Substitutions in a minibinder against a Rhizobium calcium-binding protein

A tyrosine, set between a serine and a threonine on a short strand, stood out in the site studied here. The target was a calcium-binding protein from Rhizobium, possibly just one domain of it, and the binder was a 72-residue miniprotein. All structures were computed, and every change in binding described below is a prediction rather than a measurement.

Target sequence: MVTEAANGGIDTIKTTLASYTLASLTNVENLVYTGSSDFAGTGNASANAIIGGAGNDTLDGAAGADTLTGGIGNDIYVVDNAGDLVVENAGEGTDTVKTSLASYTLGSNVENLTYTGTAAFTGTGNSLDNVITGGSGANRLSGGGGDDILIGGAAADTFVYGADGGIDTIVGFVASGTAHDVLAVDSSVFADWAHLLAASAQSGSDVIITADADDKIILKNVTVASLQPANVQFV

Starting binder sequence: AAEIINHGKRPTKAELEFKLAILERAQAQNEVEYSHYLRRGIRNPATEANFAVLRDTIIRRIADTREQLAAA

Structure prediction before any mutation:
Amino acid sequence: MVTEAANGGIDTIKTTLASYTLASLTNVENLVYTGSSDFAGTGNASANAIIGGAGNDTLDGAAGADTLTGGIGNDIYVVDNAGDLVVENAGEGTDTVKTSLASYTLGSNVENLTYTGTAAFTGTGNSLDNVITGGSGANRLSGGGGDDILIGGAAADTFVYGADGGIDTIVGFVASGTAHDVLAVDSSVFADWAHLLAASAQSGSDVIITADADDKIILKNVTVASLQPANVQFV
Amino acid sequence: AAEIINHGKRPTKAELEFKLAILERAQAQNEVEYSHYLRRGIRNPATEANFAVLRDTIIRRIADTREQLAAA
Repeated sequence: MVTEAANGGIDTIKTTLASYTLASLTNVENLVYTGSSDFAGTGNASANAIIGGAGNDTLDGAAGADTLTGGIGNDIYVVDNAGDLVVENAGEGTDTVKTSLASYTLGSNVENLTYTGTAAFTGTGNSLDNVITGGSGANRLSGGGGDDILIGGAAADTFVYGADGGIDTIVGFVASGTAHDVLAVDSSVFADWAHLLAASAQSGSDVIITADADDKIILKNVTVASLQPANVQFV
Repeated sequence: AAEIINHGKRPTKAELEFKLAILERAQAQNEVEYSHYLRRGIRNPATEANFAVLRDTIIRRIADTREQLAAA
């Protein structure tokens, strides 16, 4: 067992073990994987810095406001504190944040966001092409810029499409019933229902709503005939 | 195997400078994403709060790291 006295300075665990936890090492601040394979690192209740290096890592800061750096590879960050920082460089792979927080906004250079809870969730992407997956509760999902995929599930969800929103794909949009979904669209993109409907076309099983060549909303497995004014809010 | 590095010792100046560089990059990235968010036009209070928490957290950690550098 490794222990640290409270005033012993900043301690680092370096490990080549494929998984390591600081849970029982309450006075250790840093965890660094120095091997070359996939790493699973878990922090303690303190503010930890966890570095995964190469490989497809899973980094969980646990409690505390942590700094998580997966490095090169397709990394998974488990975020349960609003103060957790996920630090990625451009081109370091396809990275995912998994969170139980009621709201989360992806920082730069992170591609995917998955809500792991069952309550209402507000998820916001960044300027990249993002995949954002909400939970079973009511979700409010915004891809931001880039070409995004938004997955809301069963409850009545709101999908946000702002100016310069790119080509966004909405999976599981429910147009009818008491728990129908809503598109919240910037009025500068489409001014009203008539303009949005005129821009809507059926493409196979999907609806494509075209603002211009680079800005579209794709509703997977939806018919144009099923859309109604209650499905769109102009903001 | 696992080993303790720097147990009982203060971080070196080089280690603190490296930590500061990471935090300053995170600060710049957060500011850029916030500016992009504002340009998209649709505002949300929860999203605003998320940006604010990250900004405040980064500011505090930069200040702490600079204080340690001044003492090193």

In the starting model, the binder's N-terminal strand paired with the target strand carrying Thr12 and Lys14. The binder's first helix ran past target Val87, Asn89, Ser108 and Ser127, while its second lay across Leu85 and the tyrosine-bearing stretch, Ser103 to Thr105. A script chose the substitutions, which always refer to binder positions. Each trial was built on and compared with the current lead, the best design up to that point.

Trial 1. E3I/L23K scored far below the starting design. Binder Glu3 had paired with target Lys14 through backbone hydrogen bonds, and Leu23, in the first helix, had only grazed target Leu85. The variant could not be placed on the target with confidence, so there were no new contacts to read. A charged lysine in place of leucine may have upset the helix's packing, but this trial could not separate the two substitutions.

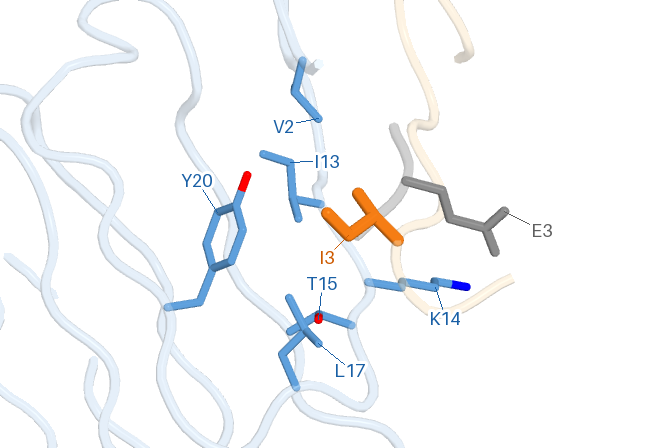
E3I near target Ile13, Lys14 and Thr15, with the old side chain in gray, the new one in orange and target residues in blue. The close-ups each come from a single predicted structure, whose polar contacts are dashed; the text counts only contacts that most of the models share.

Trial 2. The predicted effect of G8K/R25I was negative. Binder Gly8, in the loop after the strand, had used its backbone to hydrogen-bond with target Gly8 and Asp11. Lysine lost those bonds and brought a positive charge close to target Lys14. In the first helix, isoleucine could not replace the hydrogen bond from Arg25 to target Asn89, and binder Glu33 also lost its bond to target Ser108. Charge repulsion and the missing polar contacts could both have contributed.

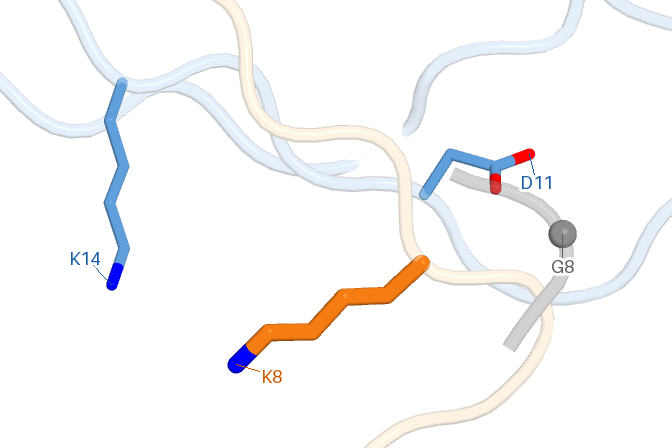
G8K with target Asp11 and Lys14, the old binder laid onto the new pose.

Trial 3. I4N/N6L was predicted to weaken binding. Ile4, on the binder's strand, had packed against target Val2, whereas the polar asparagine merely brushed target Ile13 and Lys14. Position 6 remained peripheral with either side chain. New backbone bonds from binder Ala2 to target Thr16, and a salt bridge from binder Glu15 to target Lys14, did not compensate. Lost hydrophobic packing at position 4 was a plausible cause, though it was not tested alone.

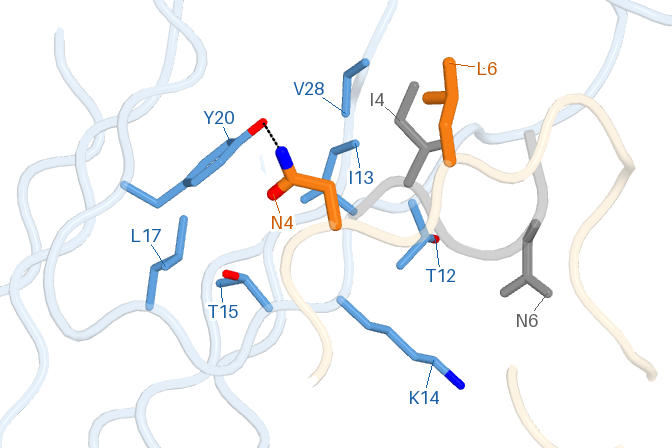
I4N/N6L near target Thr12, Ile13 and Lys14, the old binder laid onto the new pose.

Trial 4. G8N/N50S had a strongly negative predicted effect. Asn50, in the binder's second helix, had hydrogen-bonded to target Ser103 and Thr105 and packed along both, as well as Tyr104. Serine, shorter and lacking the amide's separate donor and acceptor, kept only the bond to Ser103. Asparagine at position 8 gave up the glycine's backbone bonds, and binder His36 and Arg40 lost their bonds to target Ser127. Several parts of the interface had loosened together, with only small gains elsewhere.

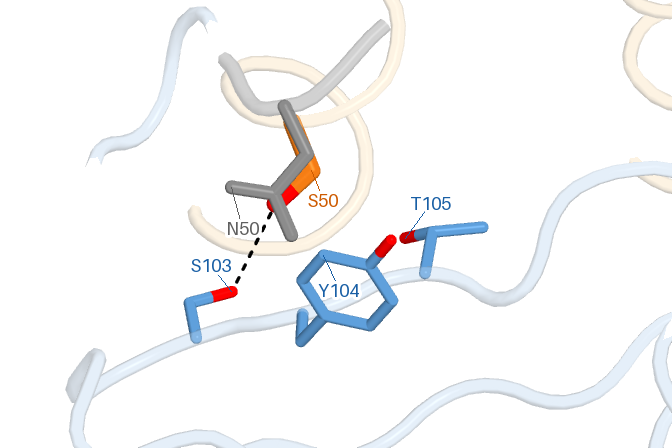
N50S beside target Ser103, Tyr104 and Thr105.

Trial 5. I5V/L54R scored far above the starting design and became the current lead. Valine behaved as isoleucine had, pairing with the backbone of target Thr12 and packing on Lys14. The visible change was in the second helix, where Leu54 had hardly reached target Ala82, Asp84 and Leu85, but arginine extended to hydrogen-bond with the backbone of target Thr105. Binder Thr57 also gained packing on target Leu85, and binder Arg61 a bond to the backbone of target Gly83. The long hydrogen-bond donor at 54 looked the likelier source of the gain, but both substitutions were carried forward without being separated.

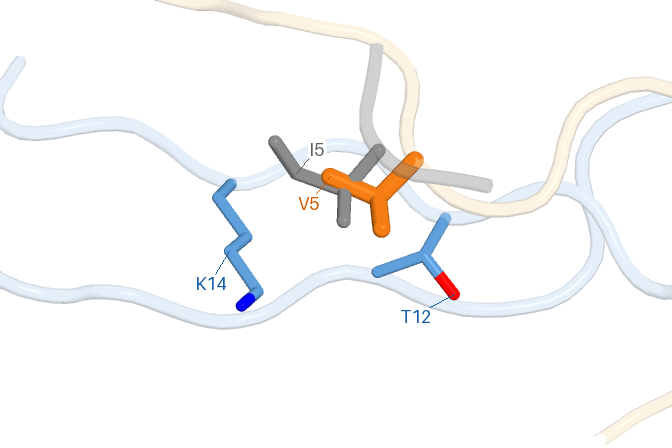
I5V beside target Thr12 and Lys14.

Trial 6. A2Y/E3W left predicted binding about the same, and the current lead was kept. On the binder's strand, tyrosine extended the alanine's contact with target Tyr20 to Ile13 and Thr15. Tryptophan retained the backbone pairing with target Lys14 and added packing from Lys14 to Thr16. There was evidently room for aromatic rings here, but the contacts did not explain why the extra packing brought no benefit.

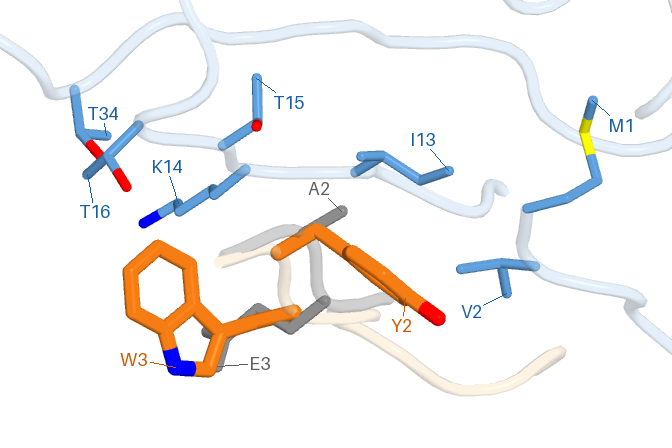
A2Y/E3W near target Ile13, Lys14, Thr15 and Thr16.

Trial 7. V5H/Q29T scored level with the current lead and was not adopted. Histidine preserved the valine's contacts with target Thr12 and Lys14. In the first helix, Gln29 had reached the backbone of target Glu88, and the shorter threonine lost that bond while forming a side-chain bond to target Ser108. Binder Glu33 lost its own bond to that serine, and some packing on target Asn89 and Leu85 disappeared, while the N-terminus gained a bond to target Thr15. These exchanges apparently balanced out.

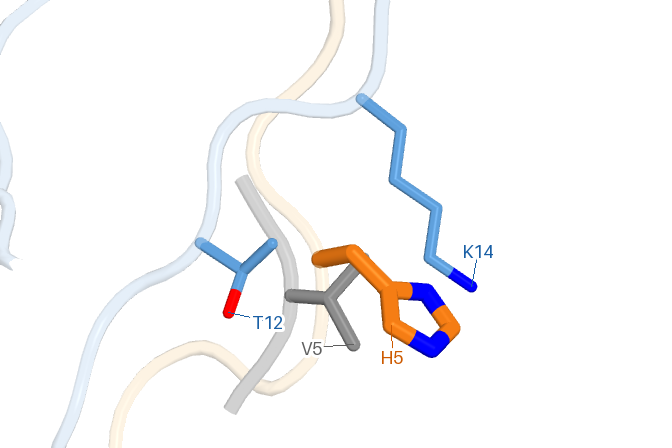
V5H beside target Thr12 and Lys14.

Trial 8. A1Q/R61K was predicted to strengthen binding, and this variant became the current lead. Glutamine made the same backbone bond to target Thr16 as alanine had. In the second helix, Arg61 had hydrogen-bonded to target Thr67 and the backbones of Ala65 and Gly83. Lysine kept only the Ala65 bond, but packed on Ala65 as well as Leu85, and binder Thr57 gained packing on target Gly83. The slimmer side chain may have let the helix settle more comfortably, although the contacts offered no clear explanation and neither substitution could be credited alone.

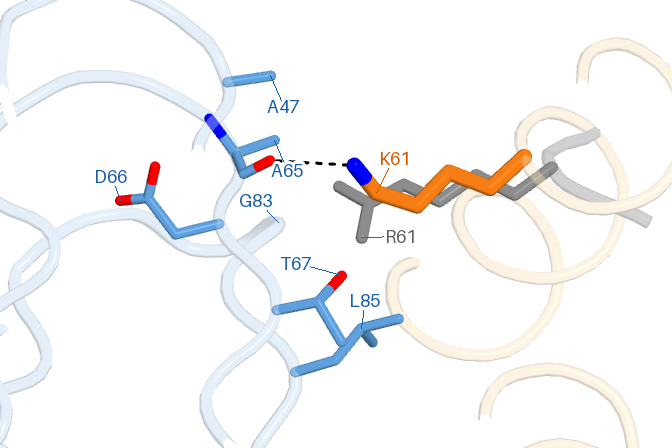
R61K among target Ala65, Thr67, Gly83 and Leu85.

Trial 9. The predicted effect of H7R/K9G was neutral, so the current lead stood. Both positions lay in the loop after the binder's strand. Arginine lost the backbone bond that His7 had made to target Asp11 and only skimmed Ile10. Glycine, replacing a lysine with little contact, formed a backbone bond with target Gly8. The loop seemed to have traded one attachment for another.

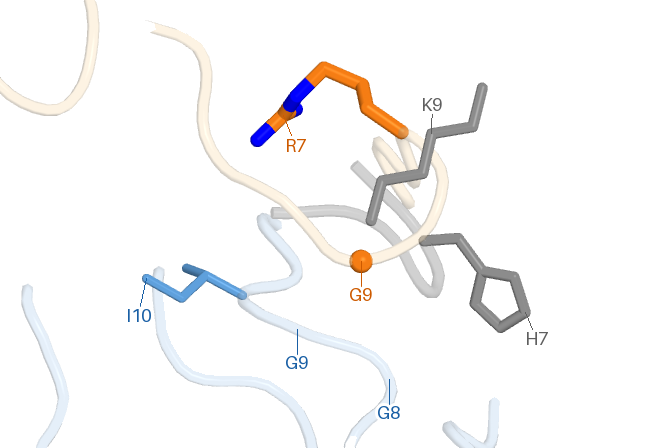
H7R/K9G near target Gly8, Gly9 and Ile10, the old binder laid onto the new pose.

Trial 10. With A2V/I58S, predicted binding was essentially unchanged, and neither substitution was kept. Valine added hydrophobic contact with target Ile13 and Leu17 while still touching Tyr20. In the second helix, serine gave up most of the packing of Ile58 on target Leu85. Binder Lys61 also withdrew from that leucine, but Arg54 moved against it, and Gln1 gained backbone bonds at target Thr15 and Thr16. Either the gains offset the losses, or neither position mattered much.

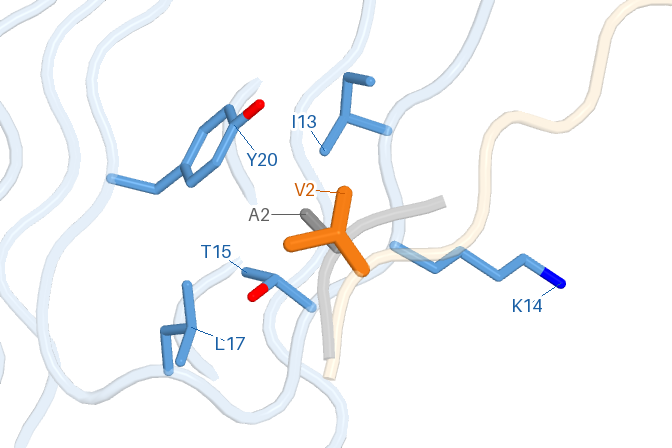
A2V near target Ile13, Leu17 and Tyr20.

Trial 11. H7V/E33L scored below the current lead. Valine packed on target Asp11 but lacked the backbone bond that His7 had made to it. Glu33, in the first helix, had accepted a hydrogen bond from target Ser108 and packed on Ser108 and Asn126, whereas leucine simply lay against target Gly107 and Asn126. Since position 7 had lost the same bond in trial 9 without net cost, a nonpolar group on the polar patch at 33 was the likelier problem, though the loop had found a replacement bond on that earlier occasion.

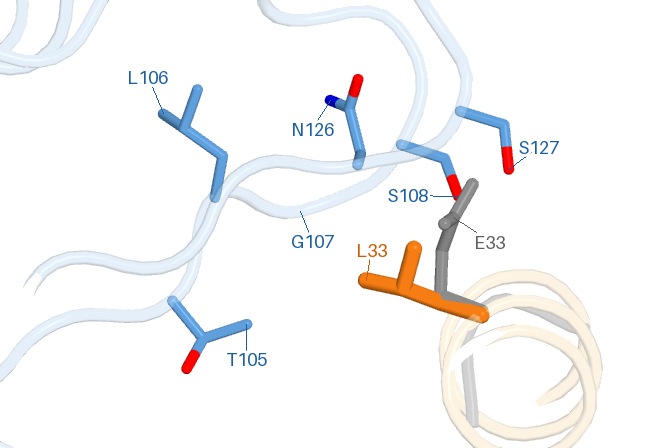
E33L near target Gly107, Ser108 and Asn126.

Trial 12. R40Q/R54V had a negative predicted effect. Glutamine, in the first helix, preserved the packing of Arg40 on target Gly144 and its backbone pairing with Ala163, and added a side-chain bond to the Ala163 backbone. Valine at 54 lost the bond to target Thr105 and made only glancing contact with Ala82 and Leu85, much like the original leucine. Small gains elsewhere did not make up for this. The result supported, without proving, the value of arginine's reach at 54.

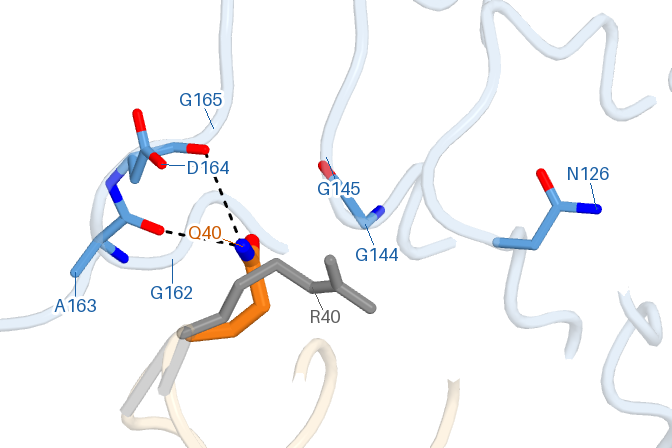
R40Q near target Gly144, Gly162 and Ala163.

Trial 13. N50K/F51Y was predicted to weaken binding severely. In the current lead, binder Asn50 bonded to the side chains of target Ser103 and Thr105 and to the backbone of Tyr104 and Thr105, with binder Phe51 packed on Thr105 alongside. No reliable bound arrangement emerged for the variant. Lysine is longer than asparagine and its side chain cannot accept hydrogen bonds, so it probably could not reproduce this network, though the added hydroxyl at 51 may also have interfered.

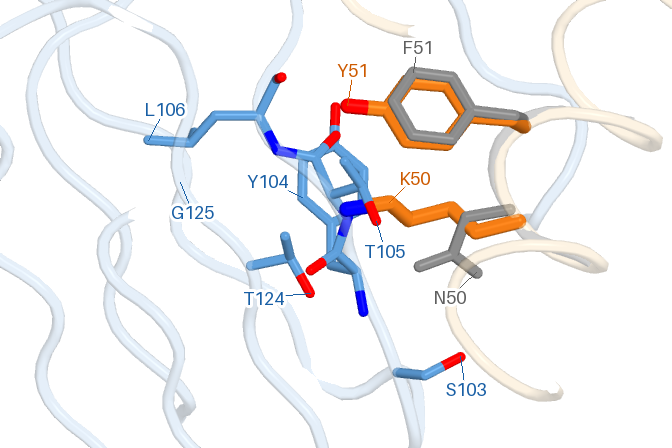
N50K/F51Y near target Ser103, Tyr104 and Thr105, the variant laid onto the earlier design's pose.

Trial 14. For N6I/R40S, the predicted effect was negative. Isoleucine gave the previously peripheral position 6 a backbone pairing with target Thr12 and packing on Lys14. Serine at 40 retained the backbone bond to target Ala163 but no longer covered Gly144. Binder Gln29 and His36 made small gains at target Ser108 and Ser127. The lost cover on Gly144 may have mattered, but the contacts, mostly gains, did not readily account for the decline.

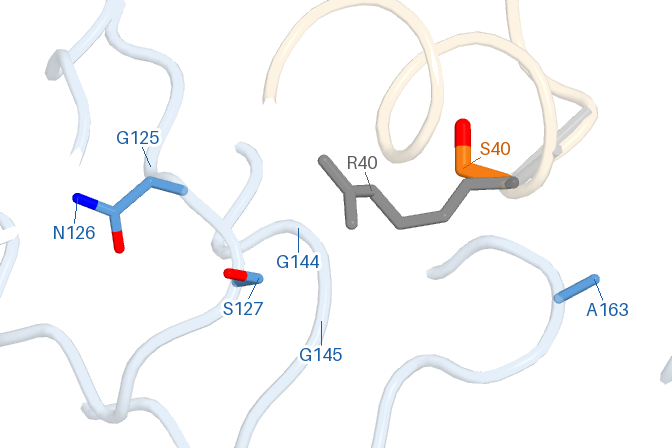
R40S near target Gly144, Gly145 and Ala163.

Trial 15. A26M/N50Y scored far below the current lead. Ala26, in the binder's first helix, had been in faint contact with target Val87, and Asn50 had been closely fitted to target Ser103 through Thr105. The model again failed to settle on a trustworthy complex. A tyrosine ring was probably too bulky for the space the amide had filled, although crowding by the methionine could not be excluded.

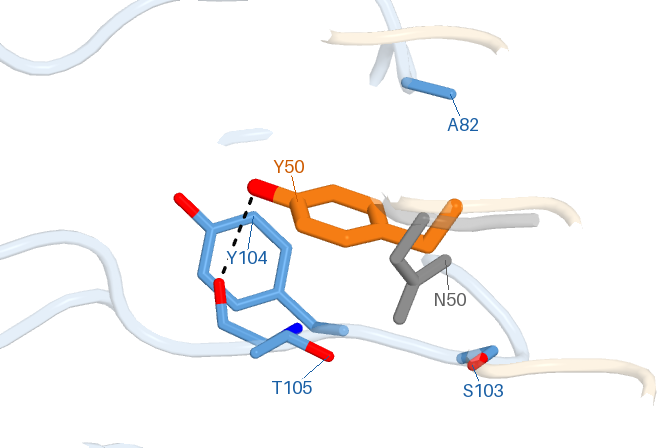
N50Y near target Ser103, Tyr104 and Thr105.

Trial 16. The predicted effect of R40S/N50A was strongly negative. Serine at 40 again kept its backbone bond to target Ala163 and lost the packing on Gly144. Alanine at 50 made none of the asparagine's hydrogen bonds and scarcely met target Thr105, and binder Arg25 lost its packing on target Asn89. R40S had accompanied a smaller decline in trial 14, which pointed to position 50 for the added damage. Smaller and larger replacements there had all fared badly, suggesting that both the length and the bonding pattern of the amide mattered.

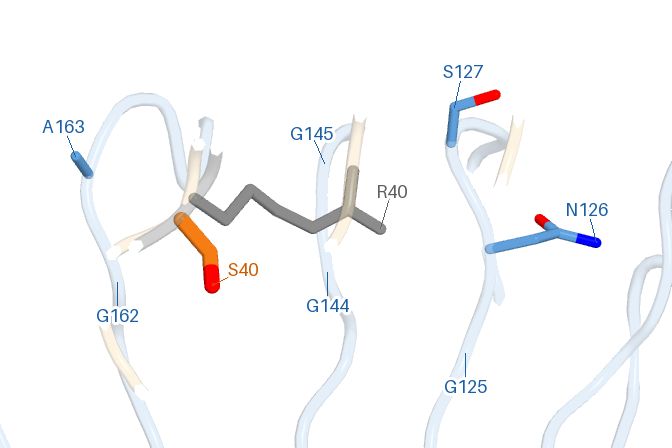
R40S near target Gly144, Gly162 and Ala163.

Trial 17. V5H/R54Y was predicted to weaken binding sharply. Histidine still packed on target Lys14, but this time lost the backbone pairing with Thr12. Tyrosine at 54 packed on target Leu85 and bonded to the backbone of Val86, abandoning Thr105, while binder Ala26 gained contact with target Val87. Because V5H had been tolerated in trial 7, suspicion fell mainly on R54Y. A hydrogen bond elsewhere was apparently no substitute for arginine's link to Thr105.

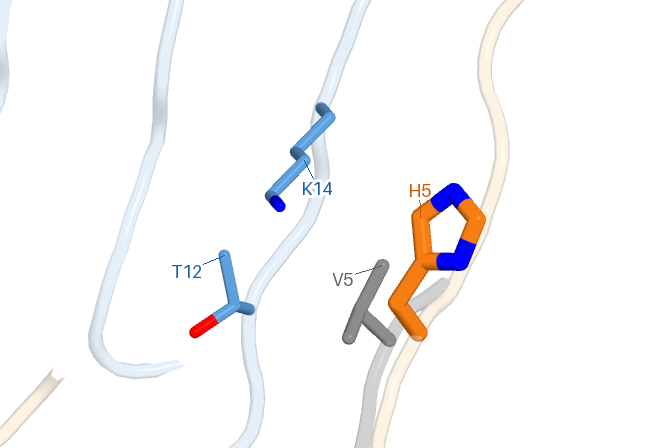
V5H next to target Thr12 and Lys14.

Trial 18. E3I/H7E made no appreciable difference to predicted binding, and the current lead remained. Isoleucine kept the backbone pairing with target Lys14, as tryptophan had earlier. Glutamate at 7 lost the backbone bond to target Asp11, while binder Gln1 gained bonds at target Thr15 and Thr16. The tolerance of E3I here suggested that L23K had been the damaging substitution in trial 1, although the surrounding sequence had changed since then.

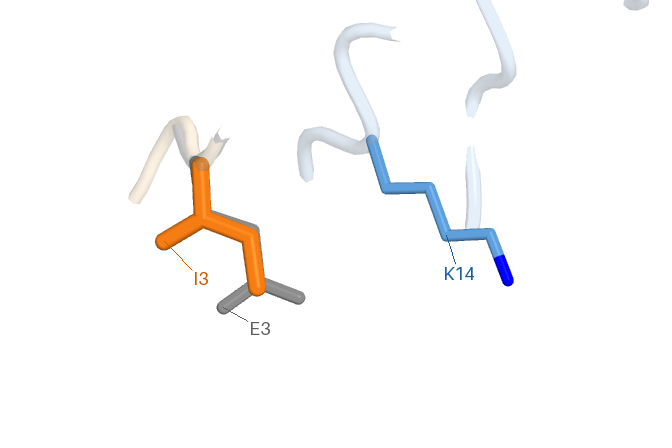
E3I beside target Lys14.

The best design overall came from trial 8 and carried A1Q/I5V/L54R/R61K. It scored far above the starting design, and its interface was predicted with confidence.

Final binder sequence: QAEIVNHGKRPTKAELEFKLAILERAQAQNEVEYSHYLRRGIRNPATEANFAVRRDTIIRKIADTREQLAAA

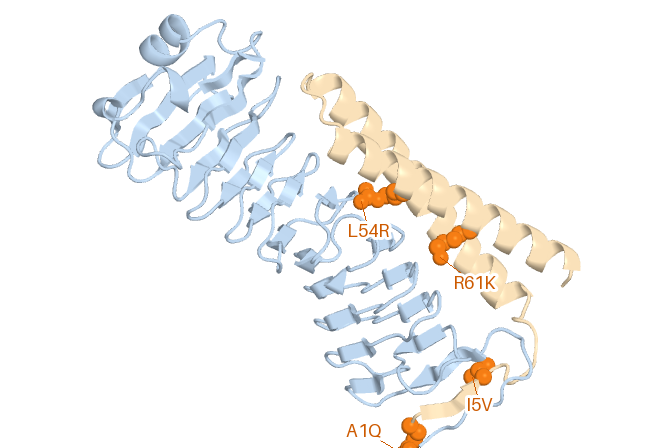
The whole final complex, with the target in pale blue, the binder in pale orange and the side chains that differ from the start as orange spheres.

The predictions favored, above all, polar side chains of the right reach against target Ser103 to Thr105: a compact asparagine at binder position 50 and a long arginine at 54. Around these, the preferred design had lysine at 61 reaching the backbone of target Ala65, and kept Arg25, Glu33 and Arg40 against target Asn89, Ser108 and Gly144. Binder Phe51 on target Thr105 and Ile42 against target Val160 and Val235 supplied packing whose individual worth was not tested. Along the binder's strand, backbone pairing with target Thr12 and Lys14 appeared to count for more than side-chain identity at 2, 3 and 5, with hydrophobic Ile4 and flexible Gly8 best retained.

Since substitutions always came in pairs, the warnings remained inferences. The predictions argued against replacing Asn50, putting a short hydrophobic or aromatic residue at 54, placing nonpolar side chains at 25 or 33, shrinking position 40 to serine, and introducing lysine at 23 or at 8, near target Lys14. Extra bulk at the start of the binder's strand was tolerated but brought no predicted gain.